Substitutions in a minibinder against an ATP-binding protein

The target is an ATP-binding protein from Chloroflexota, and the sequence shown may be only one domain of it.

Target sequence: MNRPSLILISGAPGTGKTYLARRLAEELPVVVLEKDAIKETLFDAVGEGDSEWSKKLGGATFALLRMLVESHLKAGQSVVAESTFQPEFDAPLLECMRERFDFGVLELHCHTDADTALSRYVQRIDSDDRHVGHLAGMSRDVHVEELRERFGSYGPLAAGKELIRIDTTDFSRVDYAAIVERVRAAIDSGGGS

The binder is an 83-residue minibinder, and it is the first parent sequence.

Starting binder sequence: MTRPKYLNTGSSKAKKYKKRLEELLDDLDKDKDDLEEFAEDYYAGEFDDEDEAKERLQRLLEKQDRHAEELMEVLEEVAKAIS

This is the structural model for those sequences.
Amino acid sequence: MNRPSLILISGAPGTGKTYLARRLAEELPVVVLEKDAIKETLFDAVGEGDSEWSKKLGGATFALLRMLVESHLKAGQSVVAESTFQPEFDAPLLECMRERFDFGVLELHCHTDADTALSRYVQRIDSDDRHVGHLAGMSRDVHVEELRERFGSYGPLAAGKELIRIDTTDFSRVDYAAIVERVRAAIDSGGGS
Amino acid sequence: MTRPKYLNTGSSKAKKYKKRLEELLDDLDKDKDDLEEFAEDYYAGEFDDEDEAKERLQRLLEKQDRHAEELMEVLEEVAKAIS
């Protein structure tokens, strides 16, 4: 029996995590769980609100994402989780999860400079590509300032050979095929060891 | 700010779940706050005993799991009521 792998896709908003997550879902026989897709499903099911409401749905989103990840790992199934992981919160939880379950880890950390990420984030808001629930009734400027203040806090969680850093400043320079094959190897080997 | 979409439907079944949904969302918000506090304590070295830390985390995760499972059940019932 193969040992399952947890594949993490991390990085700040605007760093291309969602595109990578969807590329993996298209090319690999693996479930890909996106934090924002779960949260948007909750917004659609129970409605949008202000920032306090968005925070509450964020808590529910976290719980559902973790429960689904653990459900796959318990079933011996590899799984991809895409989120805005925060090391001070998520790293100790990942450590404890690794002591509770036997699984491999591979992290794909998307990064670019703050100006590039912020520009992409603004473009998503201005083009209505960002789900209205995430706006929480606040202006674009509030969201931009919050992202600027937190930009350095979005992972990675892993280190060493468990971490692949992906510079997404120029999407045309990203070797997505190589990344897909690296993930396939992790899934097929069951996380090694 | 608009009210939650399902809580504003014409379905009386969806409206009857409104209070339970709000309570579960509050519980899950607090569950995440409790996990954030655990993570802060863990990094600060507040636990003298690794088994104590594991037991506290396990209790927090089990509580969160119960709330998340109940939320999924309520959302399934709401979806049936409006379909």

All structures here are computed models, and every verdict on binding is read from those models rather than measured in a laboratory.

The first round makes one substitution, D65S, on the binder's helix 3. In the parent sequence, D65 forms a salt bridge with target R66 but also sits close to the like-charged target E70. Once the D65S variant is considered, binding of the binder to the target is expected to stay about level with the parent sequence, which is kept. S65 replaces the salt bridge with a hydrogen bond to R66. Losing an attraction and a repulsion together may roughly cancel out.

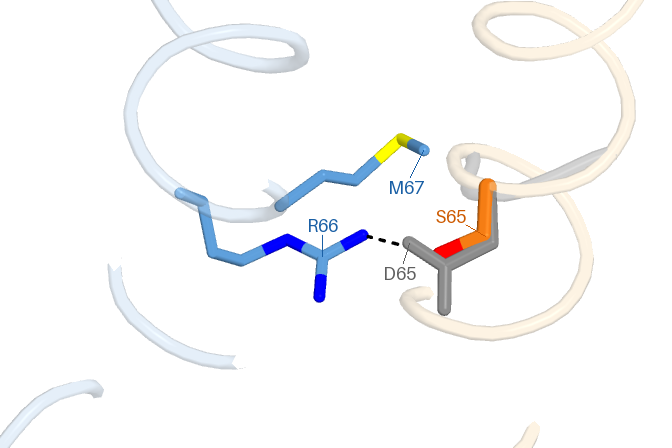
D65S on binder helix 3, with the old side chain in gray, the new one in orange and target residues R66 and M67 in blue. The close-ups each come from a single predicted structure, whose polar contacts are dashed; a bond that most other predictions lack is treated as absent in the text.

The second round combines M1T, L35F and L57K. M1, in the N-terminal loop, has no lasting contact with the target. L35, on helix 2, rests against target F89, and L57, on helix 3, sits against target L93 and C96. Computed against the parent sequence, the trio is negative for binding, so the parent stays. F35 now touches target L93 instead of F89. K57 keeps C96, loses L93 and gains a salt bridge with target E99. A charged side chain may suit this greasy patch poorly, but the three changes were not separated.

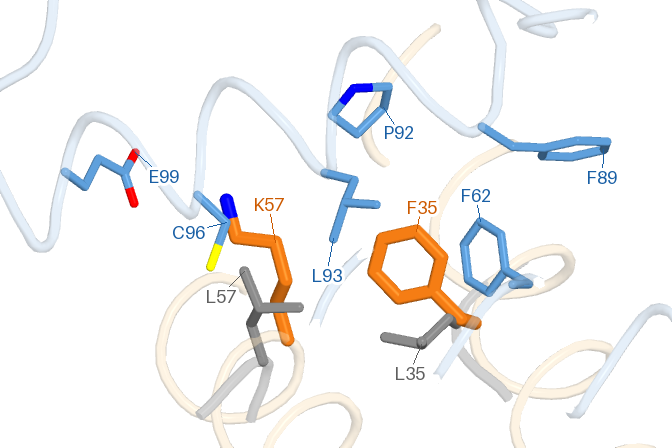
L35F and L57K on the binder, near target residues F89, L93, C96 and E99.

The third round is Y6W, on helix 1. Y6 lies against target A45 and V46. Once Y6W is made, the interaction with the target is predicted to be preserved, about as in the parent sequence, which carries on unchanged. W6 itself holds no lasting contact, while binder F38 picks up target C96. The bulkier ring may fit less easily here, with the contact at F38 making up for it.

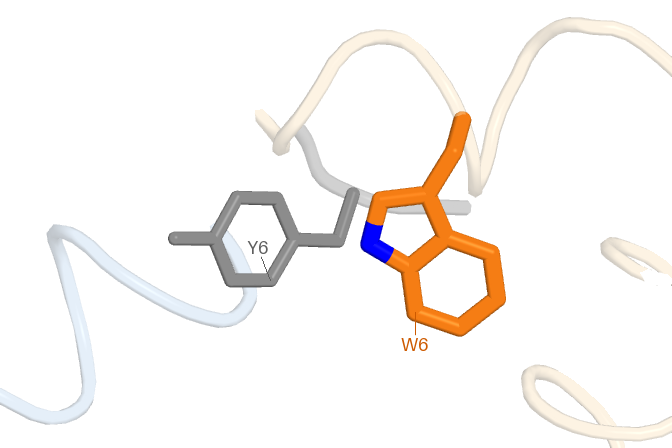
Y6W on binder helix 1, with the old binder laid onto the new pose.

Next comes L25I, on helix 2, where L25 rests against target W53 and L57. With L25I in place, binding is expected to stay about level with the parent sequence, and L25 is retained. I25 keeps both neighbors and adds target K56, while binder L21 reaches target V46. Leucine and isoleucine are similar in size and equally greasy, which probably explains the small effect.

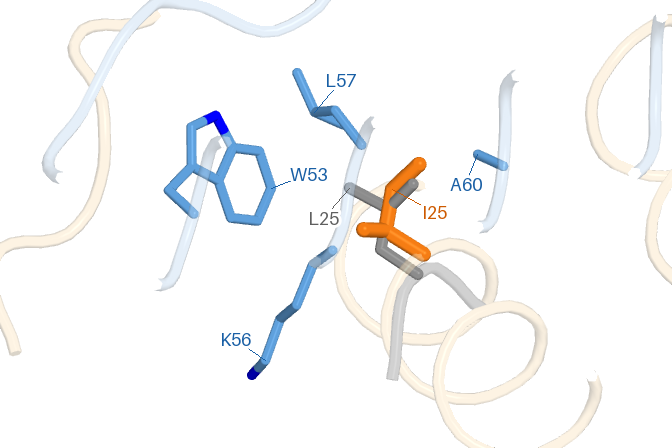
L25I on binder helix 2, beside target residues W53, K56 and L57.

The fifth round is L61M, on helix 3. L61 touches target R66 with its side chain and hydrogen-bonds to it through its backbone. Computed L61M against the parent sequence comes out flat for binding, and the parent stands. M61 keeps both links to R66 and also reaches target L93 and C96, while binder Y43 loses target P92. The gain and the loss may offset each other, since both involve apolar contact.

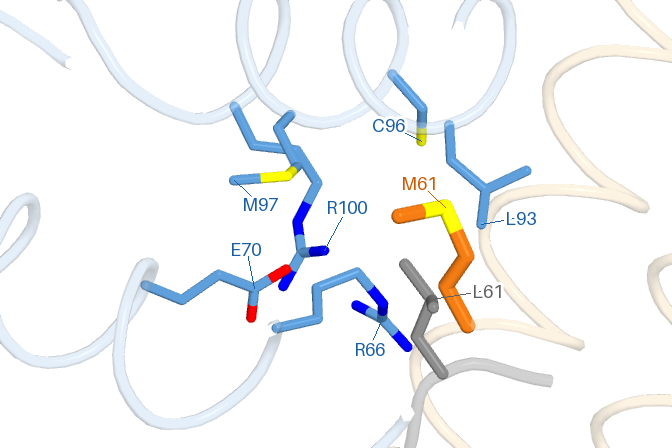
L61M on binder helix 3, near target residues R66, L93 and C96.

The sixth round brings in K5Y, L28D and E36Y together. K5, on helix 1, has no lasting contact. On helix 2, L28 sits against target A60 and E36 against target F89. Once the three are made, the predicted interaction with the target is severely undermined, and the parent sequence is kept. The model no longer places the binder reliably, so no new contacts can be read. Putting a charged aspartate where a leucine met an alanine is a plausible contributor, but the trio cannot be untangled.

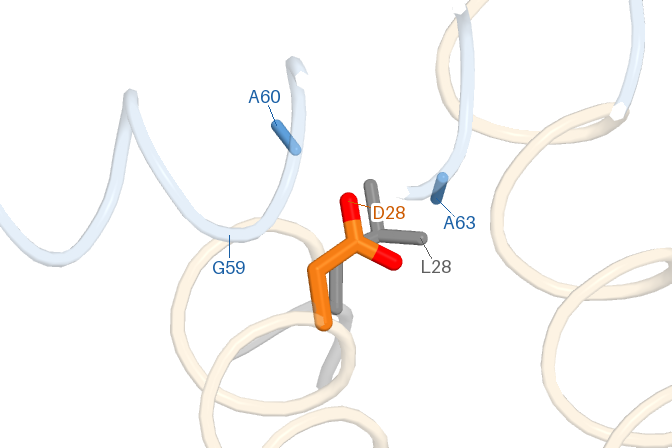
L28D on binder helix 2, near target residues G59, A60 and A63.

The seventh round is E69Q, on helix 3, where E69 makes only marginal contact with target M67. Once the E69Q variant is considered, binding is expected to stay about level with the parent sequence, which remains in place. Q69 has the same marginal contact, and binder L21 gains target V46. Removing a charge that has no partner on the target would be expected to matter little.

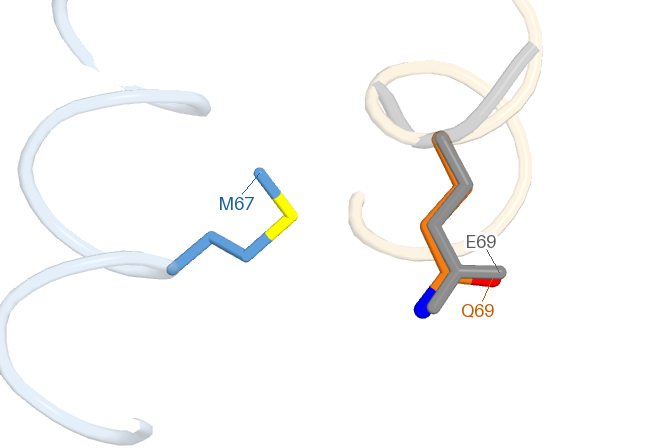
E69Q on binder helix 3, beside target residue M67.

The eighth round is F38W, on helix 2, where F38 has no lasting contact with the target. Computed F38W against the parent sequence is positive for binding, so W38 is carried forward into a new parent sequence. W38 now lies against target P92, L93 and C96. The likely reason is that a larger aromatic side chain covers more of this apolar patch.

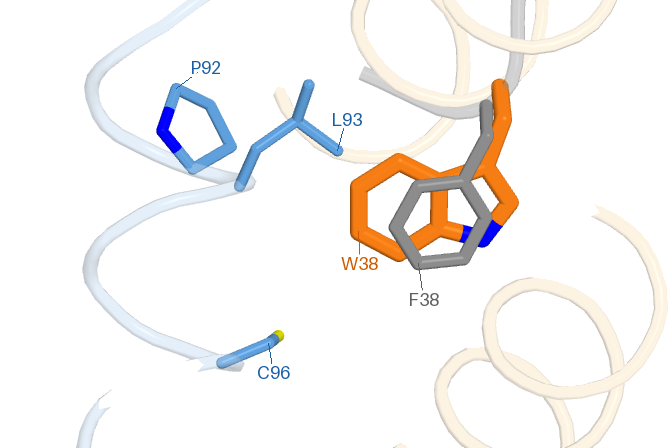
F38W on binder helix 2, near target residues P92, L93 and C96.

The ninth round adds T2K, D29L and E46K to that parent. T2, in the N-terminal loop, grazes target D50. D29, on helix 2, forms a salt bridge with target K55 and lies along K56. E46, in a loop, touches nothing on the target. With all three made, the interaction is predicted to be preserved, about as in the parent sequence, and none is kept. K2 grazes target E48, G49 and D50, and L29 still lies against K55 and K56, but binder D33 loses its salt bridge with K55. New positive charge near acidic residues may compensate for the lost charge pairs, though the changes came together.

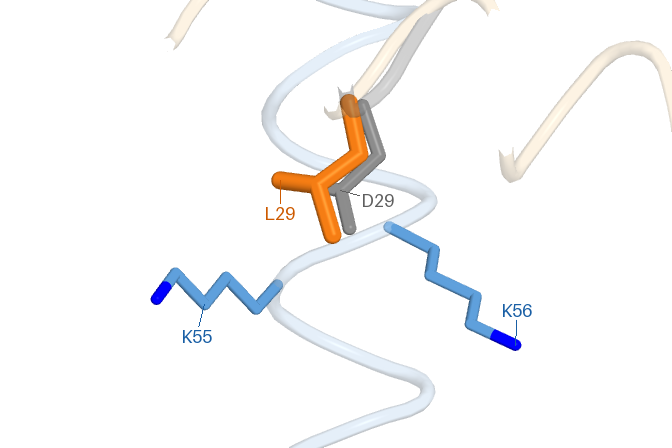
D29L on binder helix 2, beside target residues K55 and K56.

The tenth round combines M1Q, Y6W and L61E. In this parent, M1 touches target D50, Y6 touches target V46, and L61 holds target R66 through both side chain and backbone. Binding of this variant is expected to stay about level with the parent sequence, which is retained. Q1 has no lasting contact, and W6 hydrogen-bonds to the backbone of target A45. E61 keeps its R66 contacts and gains a salt bridge with target R100, but sits near the like-charged E70. Those opposing charge effects may balance, though the trio hides each one's share.

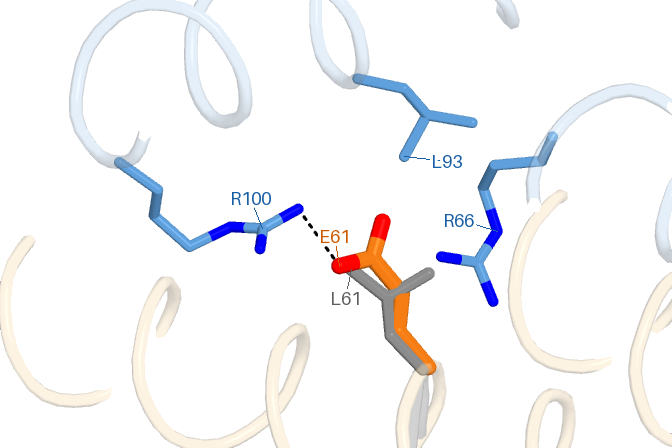
L61E on binder helix 3, near target residues R66 and R100.

The eleventh round is K32Y, on helix 2, where K32 lies against target G59, F62 and F89. Computed K32Y against the parent sequence is flat for binding, and K32 stays. Y32 touches the same three residues, and binder K54 gains contact with target E99. Lysine's long carbon chain can cover phenylalanine much as a tyrosine ring does, which may be why little changes.

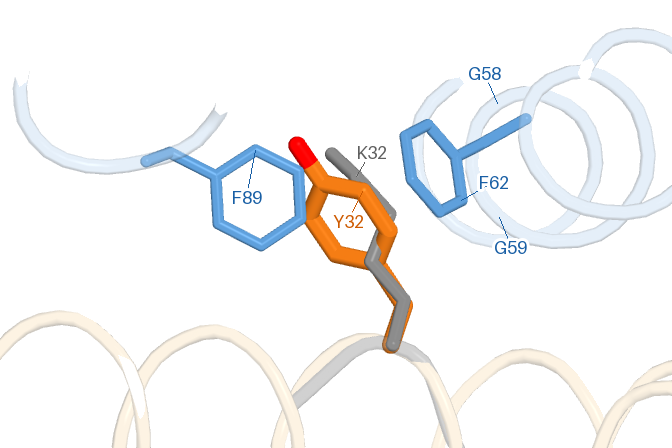
K32Y on binder helix 2, near target residues G59, F62 and F89.

The twelfth round joins T2K, K18Y and Y43N. T2 grazes target D50, while K18 and Y43, both on helix 2, have no lasting contact in this parent. Once these are made, the interaction with the target is predicted to be strengthened, and all three are carried forward. K2 pairs with target E48, backbone to backbone. Y18 hydrogen-bonds to the backbone of target V46 and rests against it, and N43 hydrogen-bonds to the backbone of target E88. Binder Y6 trades its contact with V46 for a hydrogen bond to the backbone of A45, and L25 reaches V46. The added polar contacts are a likely cause, but no single substitution can claim the gain.

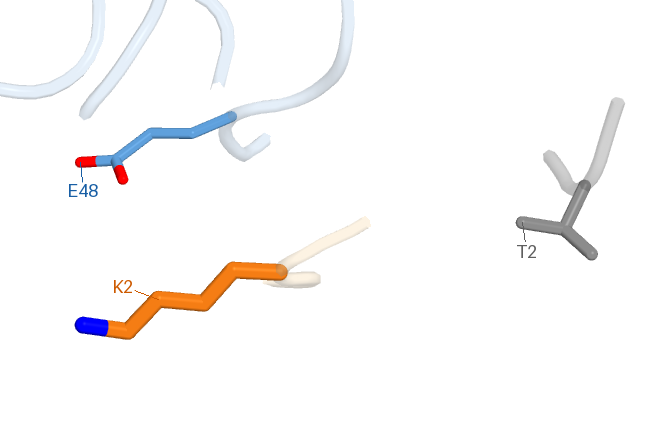
T2K in the binder's N-terminal loop, near target residue E48, with the old binder laid onto the new pose.

The thirteenth round tries K32Y again, now in the new parent, where K32 still covers target G59, F62 and F89. Once this variant is considered, binding is expected to stay about level with the parent sequence, and K32 is kept. Y32 holds the same three residues, and binder L25 adds target K56. As before, either side chain seems able to cover this surface.

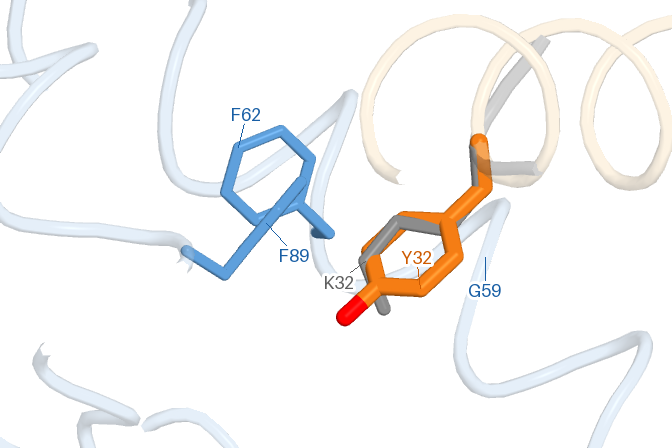
K32Y in the updated binder, near target residues G59, F62 and F89.

The fourteenth round is A81L, near the end of helix 3, where A81 has no lasting contact with the target. Computed A81L against the parent sequence is flat for binding, and the alanine stays. L81 finds no partner either, though binder L25 gains target K56. Extra greasy bulk probably adds little where there is no target surface to cover.

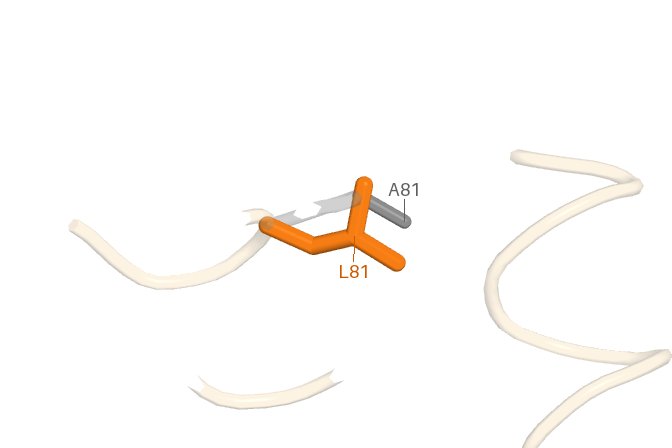
A81L near the end of binder helix 3.

The fifteenth round tests D29L alone. D29 forms a salt bridge with target K55 and lies along K56. Once D29L is made, the interaction is predicted to be preserved, about as in the parent sequence, which is retained. L29 still touches both lysines, but binder D33 loses its salt bridge with K55 and L25 loses V46. Apolar contact with the lysines' carbon chains may make up for the missing charge pairs.

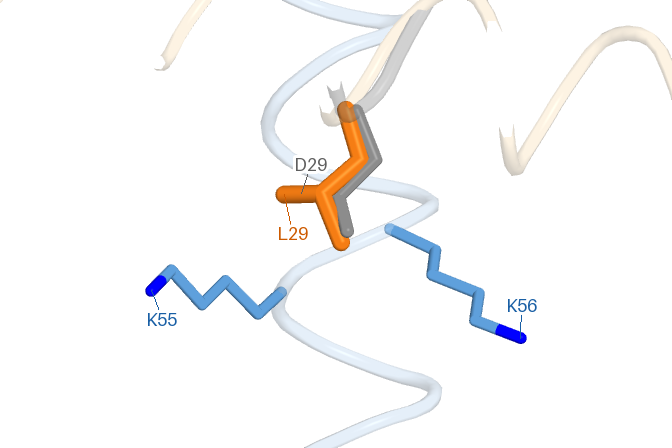
D29L alone on binder helix 2, beside target residues K55 and K56.

The sixteenth round combines M1Q, Y6W and D49S. M1 rests on target W53, Y6 hydrogen-bonds to the backbone of target A45, and D49, in a loop, touches nothing on the target. Binding is expected to stay about level with the parent sequence, and none of the three is kept. Q1 gives up W53 and only grazes target E48 and G49, W6 keeps the hydrogen bond to A45, and S49 remains without contact. Tyrosine and tryptophan can both hydrogen-bond, which fits the unchanged link at position 6.

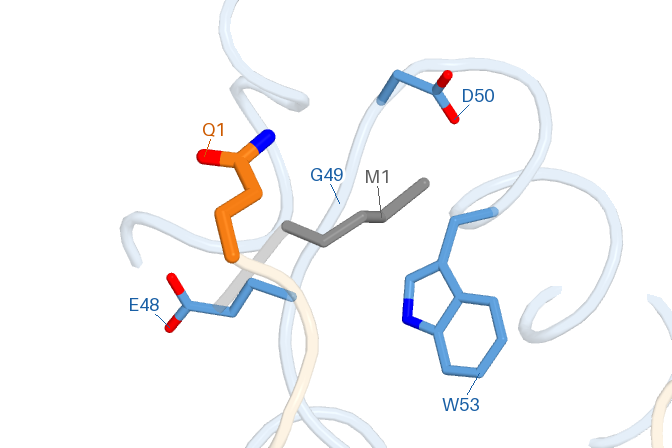
M1Q in the binder's N-terminal loop, near target residues E48, G49 and W53.

The seventeenth round is D29K, which reverses the charge at the position facing target K55 and K56. Computed D29K against the parent sequence is flat for binding, and D29 stays. K29 still lies against both lysines, but its salt bridge and that of binder D33 with K55 are gone, while K2 gains contact with target E48. Like charges side by side would be expected to hurt, so the contacts do not fully explain this result.

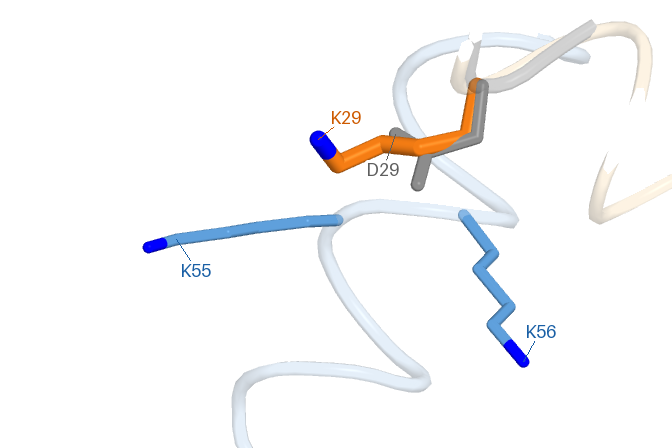
D29K on binder helix 2, beside target residues K55 and K56.

The overall best is the parent sequence set in the twelfth round, which carries F38W, T2K, K18Y and Y43N. Its predicted binding is far stronger than that of the starting binder.

Final binder sequence: MKRPKYLNTGSSKAKKYYKRLEELLDDLDKDKDDLEEWAEDYNAGEFDDEDEAKERLQRLLEKQDRHAEELMEVLEEVAKAIS

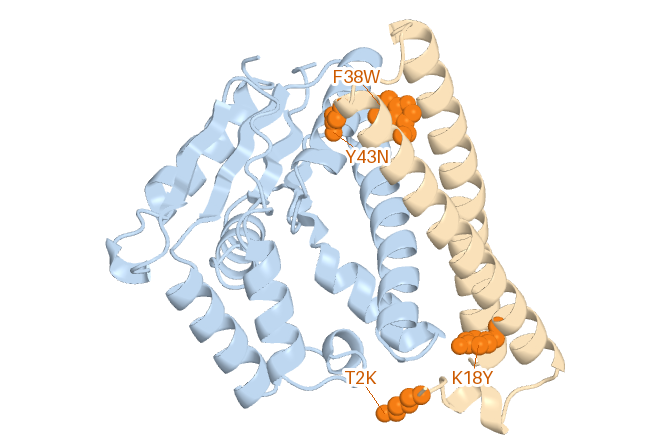
The whole final complex, with the target in pale blue, the binder in pale orange and the substituted side chains as orange spheres.

Taken together, the predictions favor a binder that meets this target with a greasy center and well-placed polar contacts around it. Position 38 gives the clearest lesson: a broad aromatic, tryptophan, over target P92, L93 and C96. Nearby, apolar side chains at 28, 35 and 57 look worth keeping, since the sets that changed them fared worse, though no single change was tested alone. Position 25 accepts leucine or isoleucine against W53 and L57. At the edges, side chains that hydrogen-bond to the target's backbone, such as Y18 at V46 and N43 at E88, came with a predicted gain shared with T2K.

Other positions are more forgiving. Position 32 needs something that covers F62 and F89, and lysine or tyrosine will do. Position 29 tolerates aspartate, leucine or lysine beside K55 and K56, so its salt bridge appears dispensable, as does the one from D65 to R66. Position 61 keeps its backbone hydrogen bond to R66 with leucine or methionine, and also with glutamate in a combined set. The main things to avoid are charge introduced into the apolar center, a cautious reading of combined changes, and effort spent on positions such as 81 that touch no target surface.